Biochemist: The target is an SH3 domain-containing protein from an uncultured Fretibacterium species, possibly just one domain of it.
Its sequence is: MVWVLAGATCGEGAYPTILQCTGSSVRIRAEPDRTSDILDKADVGDRFIALGETSVDGSVWYEVELSAAKGTGWLFGEYAEEYLEESERTPSVYAAVSTAIRISRSFGYTPERARALFGKPQKETKKKVYIEMAGEKLWDETLIYPTHEAHYLGGYLTSVRVREGTMPFGEIRIGDPGKKLVEVLGNPGDKTDANWSYELPTLEFLTFEVGNGRVAAMTYERAMD
The starting 63-residue minibinder is: MLEANVFMDREGGEDEHLSFRARTPEELAEAERKVLKFMAKYKSPRDQRILRAILERIRRRKR

A model of the two together, with the target as the first chain:
Amino acid sequence: MVWVLAGATCGEGAYPTILQCTGSSVRIRAEPDRTSDILDKADVGDRFIALGETSVDGSVWYEVELSAAKGTGWLFGEYAEEYLEESERTPSVYAAVSTAIRISRSFGYTPERARALFGKPQKETKKKVYIEMAGEKLWDETLIYPTHEAHYLGGYLTSVRVREGTMPFGEIRIGDPGKKLVEVLGNPGDKTDANWSYELPTLEFLTFEVGNGRVAAMTYERAMD
Amino acid sequence: MLEANVFMDREGGEDEHLSFRARTPEELAEAERKVLKFMAKYKSPRDQRILRAILERIRRRKR
Repeated sequence: MVWVLAGATCGEGAYPTILQCTGSSVRIRAEPDRTSDILDKADVGDRFIALGETSVDGSVWYEVELSAAKGTGWLFGEYAEEYLEESERTPSVYAAVSTAIRISRSFGYTPERARALFGKPQKETKKKVYIEMAGEKLWDETLIYPTHEAHYLGGYLTSVRVREGTMPFGEIRIGDPGKKLVEVLGNPGDKTDANWSYELPTLEFLTFEVGNGRVAAMTYERAMD
Repeated sequence: MLEANVFMDREGGEDEHLSFRARTPEELAEAERKVLKFMAKYKSPRDQRILRAILERIRRRKR
């Protein structure tokens, strides 16, 4: 078959896929074995790009992406479930949601994680804002670093904007040609001469400024808690 | 339950944001009215895109 030939990648039927952790303080391990080294931990709601699975003694383990530095690890299947609805499991949605997951990990899904990754911000603001749905004031925090800024509400990431530097949005970097956006993410749902926007089914948004045919800025936003 | 929380493009100093939780048909109807009011007020391409996405989520829940 043609798709079996060199240069074409036929994915496994179910992989890659997106999983959501259903347990608290779940260990992610170096091997699919309860006694192997712990590489990271997951909590309820954490999302993972799963690259494959294996069965050990009748139990499923998922191989999940961690970070560039940590590589992959194994998540016990009892604590994982499919994140996307079946109708949402298309290549472009997987690419976009995978990008959102990598952004949260790379830039820090909490302010504490951001400071651990990047140190003291160049500038920061922190103020309490009344949030109607919460019925209380929550912290609205902005951390500004030399190459990017991140916004947090109630301690959770709501936006990241990159205008320079080498920090990627998944596979996309400042300076990449516009055609790479289409290759990686597919056609944007909303496109002007200067702005290419992708809406995820998760109320997450990716926006790329394109100047002189190249990515000039990248913005991630989420509109839900 | 459907939840949304997002700040509009900030101009003029006051923080204005769309925020709601909606589960019941009445709560969803109220959330829809609020989103439509915001769409009439906040006209930037970014605000319209986000508000439209939220509106579609509300309407899907009502079907």
What is the site like?

Structural biologist: It is mostly strands, with hydrophobic residues such as V129, I131, L153 and F205, charged ones such as D140, D190 and E199, and a helical stretch around M133. Residues numbered above 63 are the target's, the rest the binder's. Every structure and binding effect here is computed, not measured.

Biochemist: Take S to A at position 19, in strand 2, and R to K at position 57, in helix 2. S19 touches E132 and hydrogen-bonds to M133's backbone; R57 bonds to P201's backbone and touches L203. Would ordering this give me a better binder?

Structural biologist: No, a worse one is predicted, with no reliable placement. Losing serine's hydroxyl may cost a hydrogen bond, but either swap could be responsible.

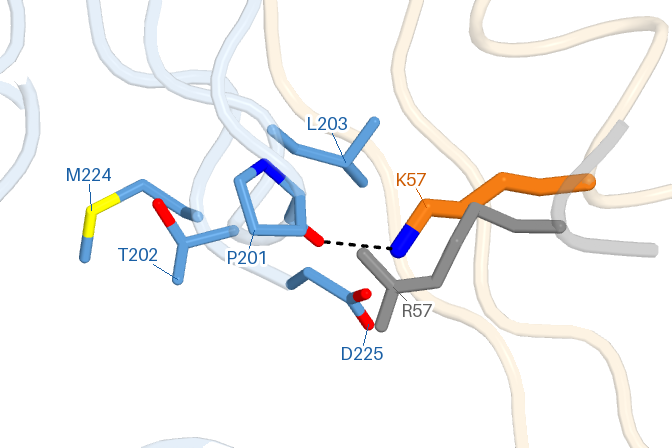
R to K at position 57 near target P201 and L203, with the old side chain gray, the new orange and target residues blue. Dashes in these pictures mark polar contacts in a single prediction; only those that persist from model to model count as bonds in the text.

Biochemist: Try V to A at position 6, H to N at 17 and R to Q at 49. V6, in strand 1, touches A223; H17 touches I131 and bonds to Y130's backbone; R49, in helix 2, pairs with D190 and bonds to S197. Tighter, looser or the same?

Structural biologist: Looser, by prediction, and its position is uncertain. Neutral glutamine cannot keep the salt bridge, which may contribute.

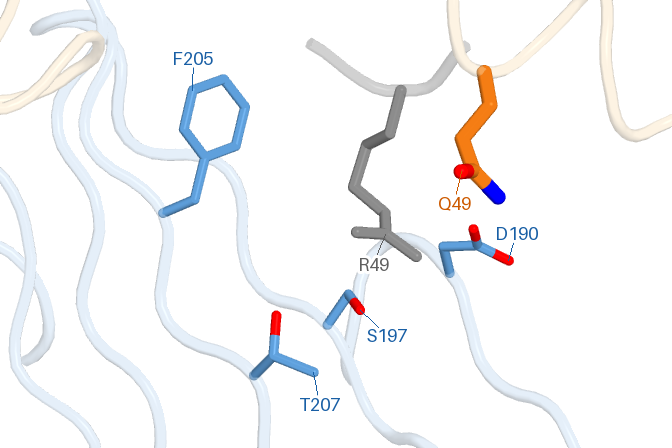
R to Q at position 49, overlaid on the earlier pose, near target D190 and S197.

Biochemist: Is A to V at position 4, with H to Y at 17, likely to hurt? A4 only grazes M133, A223 and M224, while H17 lies against I131.

Structural biologist: No, it should help, and this becomes the working design. Y17 reaches V129, I131 and L153 and hydrogen-bonds to D140, though F7 loses L153. V4 stays peripheral, so the larger ring's coverage is the likelier, unproven, reason.

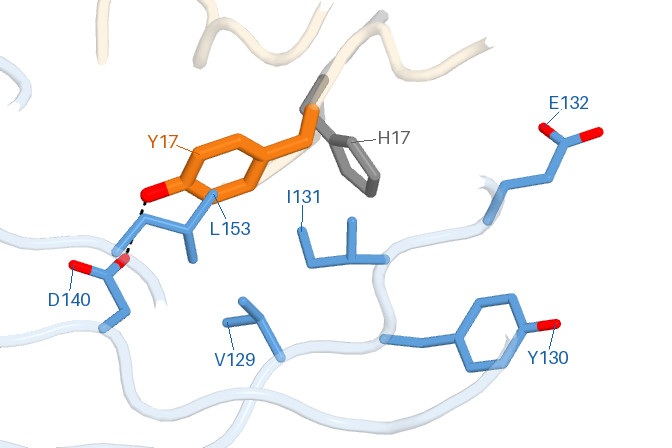
H to Y at position 17 among target V129, I131, D140 and L153.

Biochemist: Loop residue D15 forms a salt bridge with K127, and I54 brushes L203 and A223. Would D to E at position 15 and I to T at 54 improve the binder?

Structural biologist: No, it is predicted to be far worse, with no dependable pose. Polar threonine might disturb helix packing, but the contacts don't settle it.

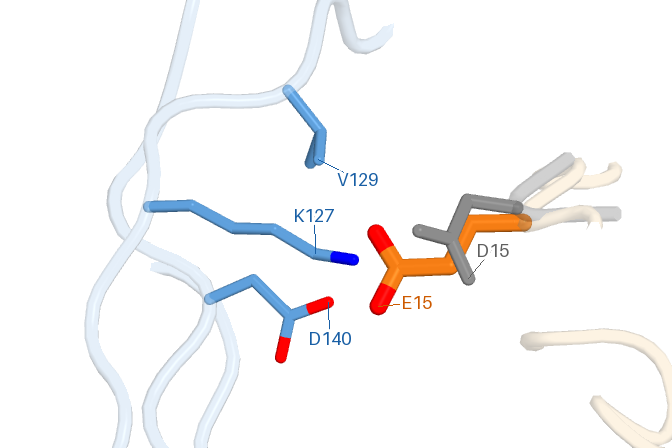
D to E at position 15, overlaid on the earlier pose, near target K127 and D140.

Biochemist: Your verdict on E to R at position 56 and R to H at 57? E56 has no lasting contact; R57 meets L203 and P201's backbone.

Structural biologist: Tighter in the model, so both swaps join the working design. R56 forms a salt bridge with E199, while H57 keeps L203 without the P201 bond. E3 also gains a backbone bond to D225. Putting a positive charge beside an acid plausibly helps.

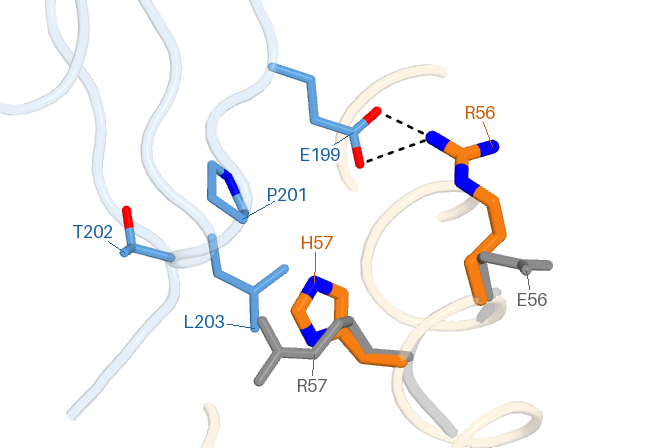
E to R at position 56 and R to H at 57, near target E199, P201 and L203.

Biochemist: S19 and R21 both hydrogen-bond to M133's backbone. Does S to N at position 19, with R to Q at 21, hurt?

Structural biologist: Yes, it likely does. N19 touches I131 and bonds to the backbone of E132 and M133, but Q21 touches M133 without bonding. Perhaps glutamine is too short to replace arginine there.

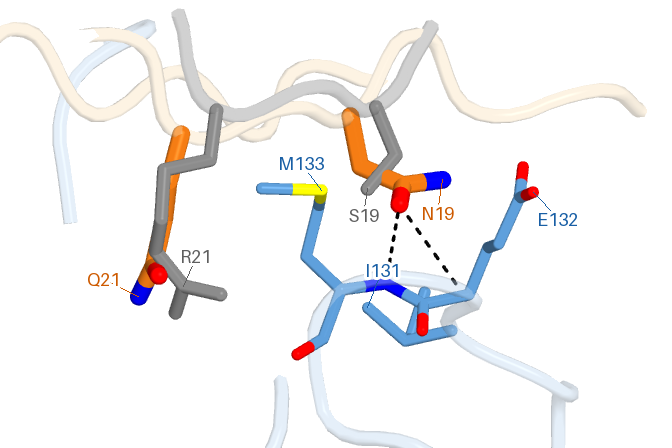
S to N at position 19 and R to Q at 21, beside target I131, E132 and M133.

Biochemist: Consider E to Q at position 3, D to P at 15 and Y to N at 17. E3, in strand 1, touches M133 and backbone-bonds to the similarly charged D225. D15 pairs with K127 but sits near D140. Y17 meets V129, I131, L153 and D140. Worth ordering?

Structural biologist: Yes, it is predicted to bind better and becomes the working design. Q3 keeps the backbone bond, P15 has no stable contact, and N17 touches only I131, while F7 settles against V129, D140 and L153. Removing two acids near target acids and making room for F7 may both help.

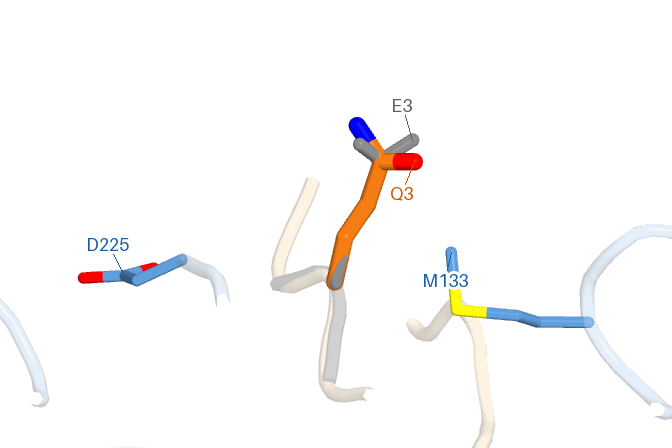
E to Q at position 3 beside target M133 and D225.

Biochemist: N5 rests against M133, and H57 against L203. With N to H at position 5 and H to R at 57, which way does binding go?

Structural biologist: Looser, as modelled. H5 moves to I131 and L153 and backbone-bonds to A223, and R57 regains P201. But Q3 loses its D225 bond and N17 loses I131, suggesting the bulkier ring unsettles both strands.

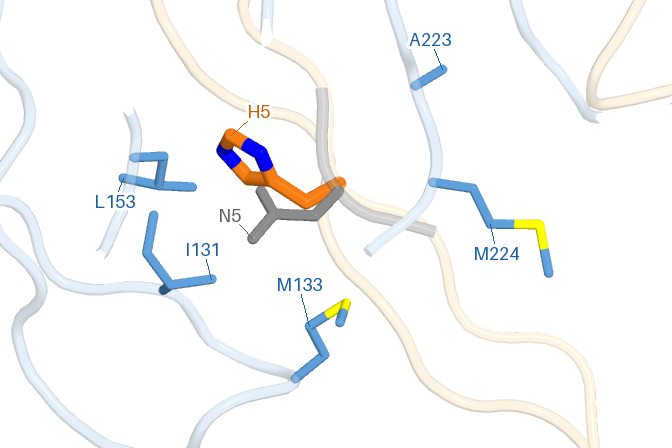
N to H at position 5 among target I131, M133, L153 and A223.

Biochemist: Loop residue R10 pairs with D140 and both touches and hydrogen-bonds to H151. F20 skims M133. Would R to S at position 10 and F to Y at 20 do harm?

Structural biologist: Yes, severe harm is expected, and the binder cannot be placed with confidence. Serine lacks arginine's reach and charge, though the added hydroxyl at 20 could matter too.

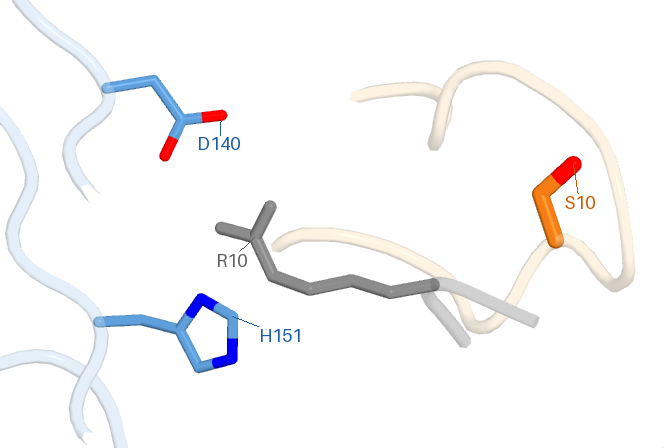
R to S at position 10, overlaid on the earlier pose, near target D140 and H151.

Biochemist: Would R to Y at position 10, with N to A at 17, give a better binder? The old residues hold D140 and H151, and I131, respectively.

Structural biologist: No, a much worse one is predicted. Y10 finds no steady partner, A17 hardly reaches I131, and Q3 and N5 leave M133. A large ring apparently cannot stand in for the charge.

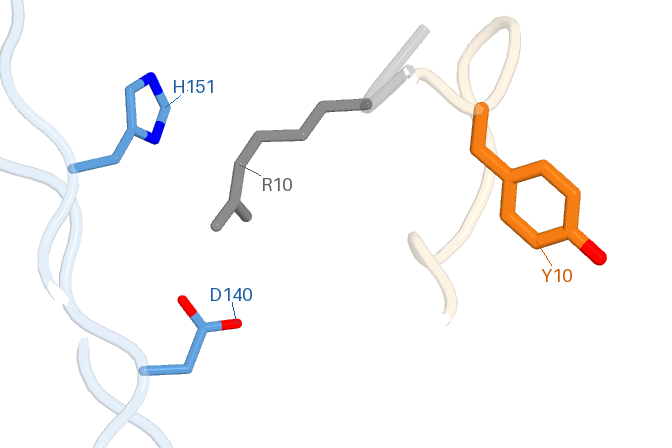
R to Y at position 10 near target D140 and H151.

Biochemist: And your call on R to L at position 10 and R to Q at 49? R10 pairs with D140, and R49 with D190.

Structural biologist: Far looser, by prediction. L10 makes no lasting contact. Q49 still bonds to S197 and now touches F205, but losing two salt bridges probably outweighs that.

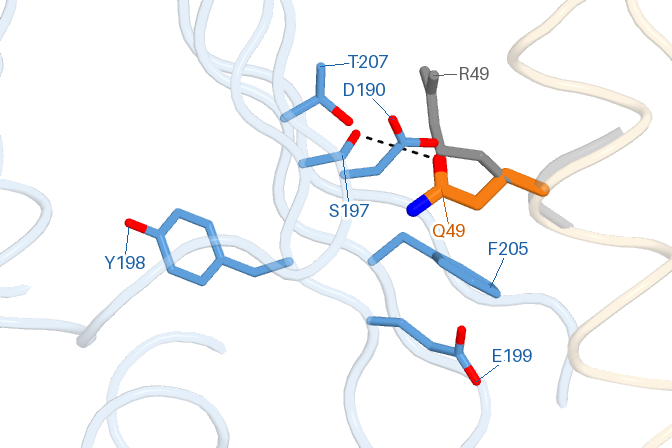
R to Q at position 49 near target D190, S197 and F205.

Biochemist: F7 lies against V129, D140 and L153; M8 and D47 have no steady target contact. Is F to R at position 7, M to L at 8 and D to N at 47 damaging?

Structural biologist: Yes, probably very damaging. The pose shifts, R7 takes over D140 and H151, and R10 loses its salt bridge. L8 and N47 stay off the target. The arginines seem to compete, while the ring's hydrophobic packing is lost.

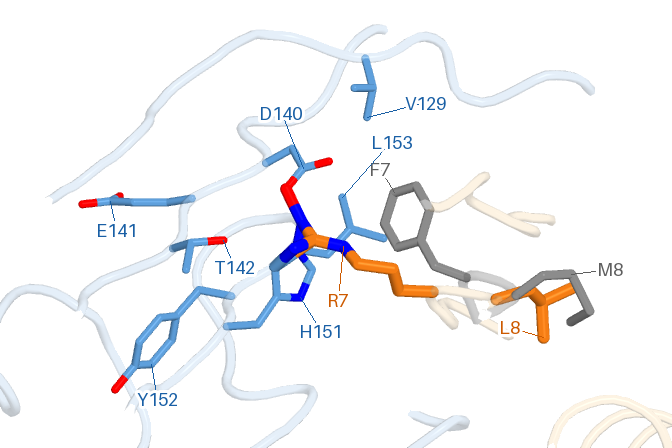
F to R at position 7 and M to L at 8, near target V129, D140, H151 and L153.

Biochemist: V6 touches A223, and F20 skims M133. Should I order V to I at position 6 with F to Y at 20?

Structural biologist: No, it is expected to bind far worse. Both keep their contacts, yet F7 loses L153, N17 loses I131 and S19 stops resting on M133. Extra bulk may displace the strands, but the contacts don't reveal which swap matters.

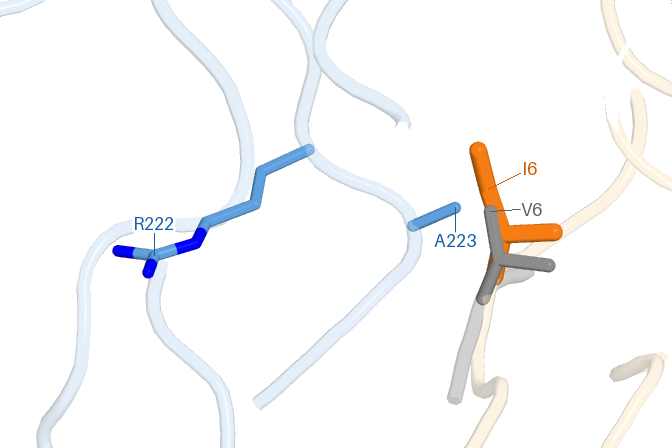
V to I at position 6 beside target R222 and A223.

Biochemist: R10 holds D140 and H151, and N17 touches I131. Tighter or looser with R to N at position 10 and N to I at 17?

Structural biologist: Looser in the model. I17 covers V129 and I131, but F7 loses V129, and N10 has no stable partner. Again the missing salt bridge is a likely cause.

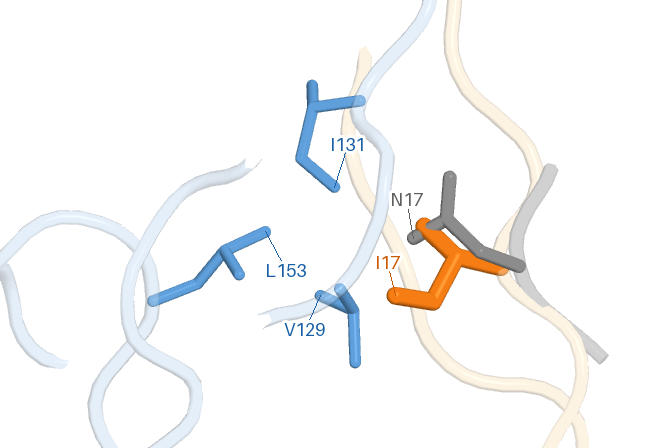
N to I at position 17 near target V129, I131 and L153.

Biochemist: Loop residue E14 pairs with K127, and I50 touches F205. Does E to D at position 14, with I to V at 50, hurt?

Structural biologist: No, binding probably stays about the same, so the working design stands. Both contacts survive, suggesting these positions tolerate shorter side chains of like chemistry.

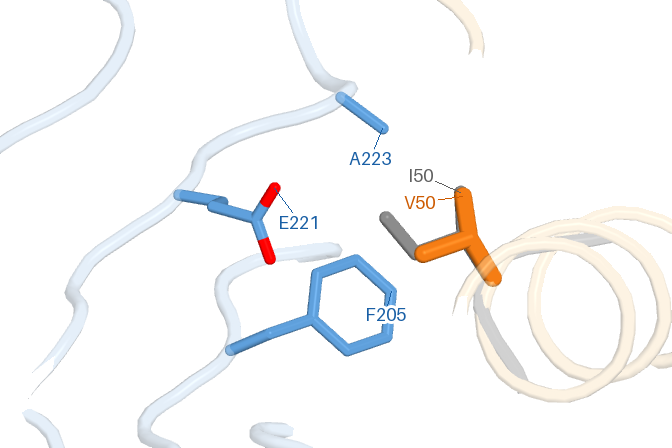
I to V at position 50 near target F205.

Biochemist: Q3 touches M133 and backbone-bonds to D225; F7 covers V129, D140 and L153. Would Q to M at position 3 and F to T at 7 be an improvement?

Structural biologist: No, far weaker binding is predicted. M3 keeps only M133, T7 loses steady contact, and R10 lets go of D140 and H151. The ring may help position that arginine.

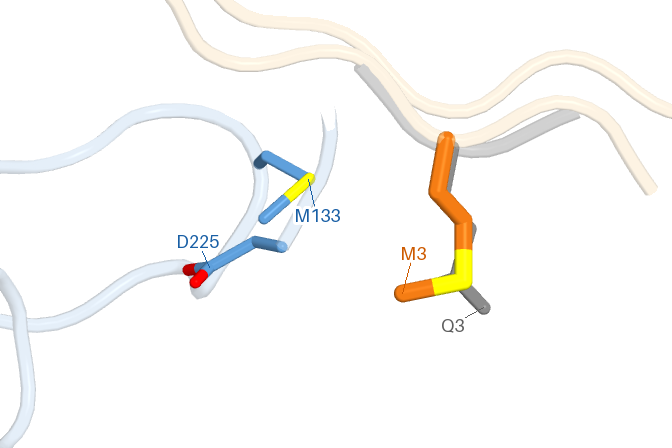
Q to M at position 3 beside target M133 and D225.

Biochemist: Which design is best overall?

Structural biologist: The working design, carrying Q3, V4, P15, N17, R56 and H57. Its predicted binding is far better than the start's, with a confidently modelled interface.
Its sequence is: MLQVNVFMDREGGEPENLSFRARTPEELAEAERKVLKFMAKYKSPRDQRILRAILRHIRRRKR

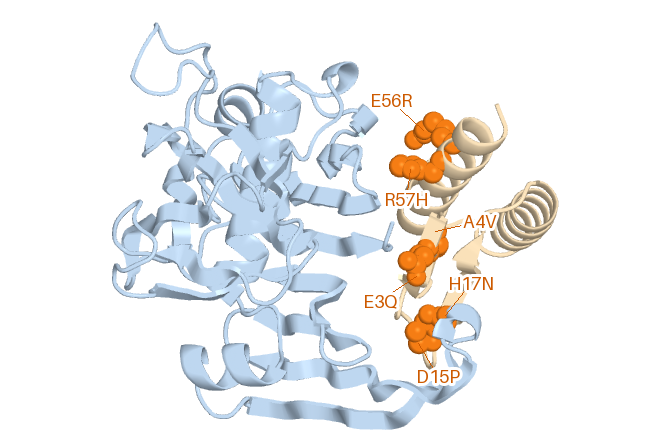
The final complex, with the target pale blue, the binder pale orange and side chains differing from the start as orange spheres.

Biochemist: So what does this target want?

Structural biologist: The predictions favor an aromatic ring at binder position 7 against V129 and L153, and arginine at 10 for D140 and H151. Every design replacing either fares worse, though always alongside other swaps. They favor S19 and R21 bonding to the backbone around M133, and neutral Q3 beside D225. On helix 2, they favor arginines at 46, 49 and 56, facing E221, D190 and E199, with isoleucine or valine at 50 against F205. They argue against acids near the target's acids and, more tentatively, against extra bulk at 5, 6 and 20.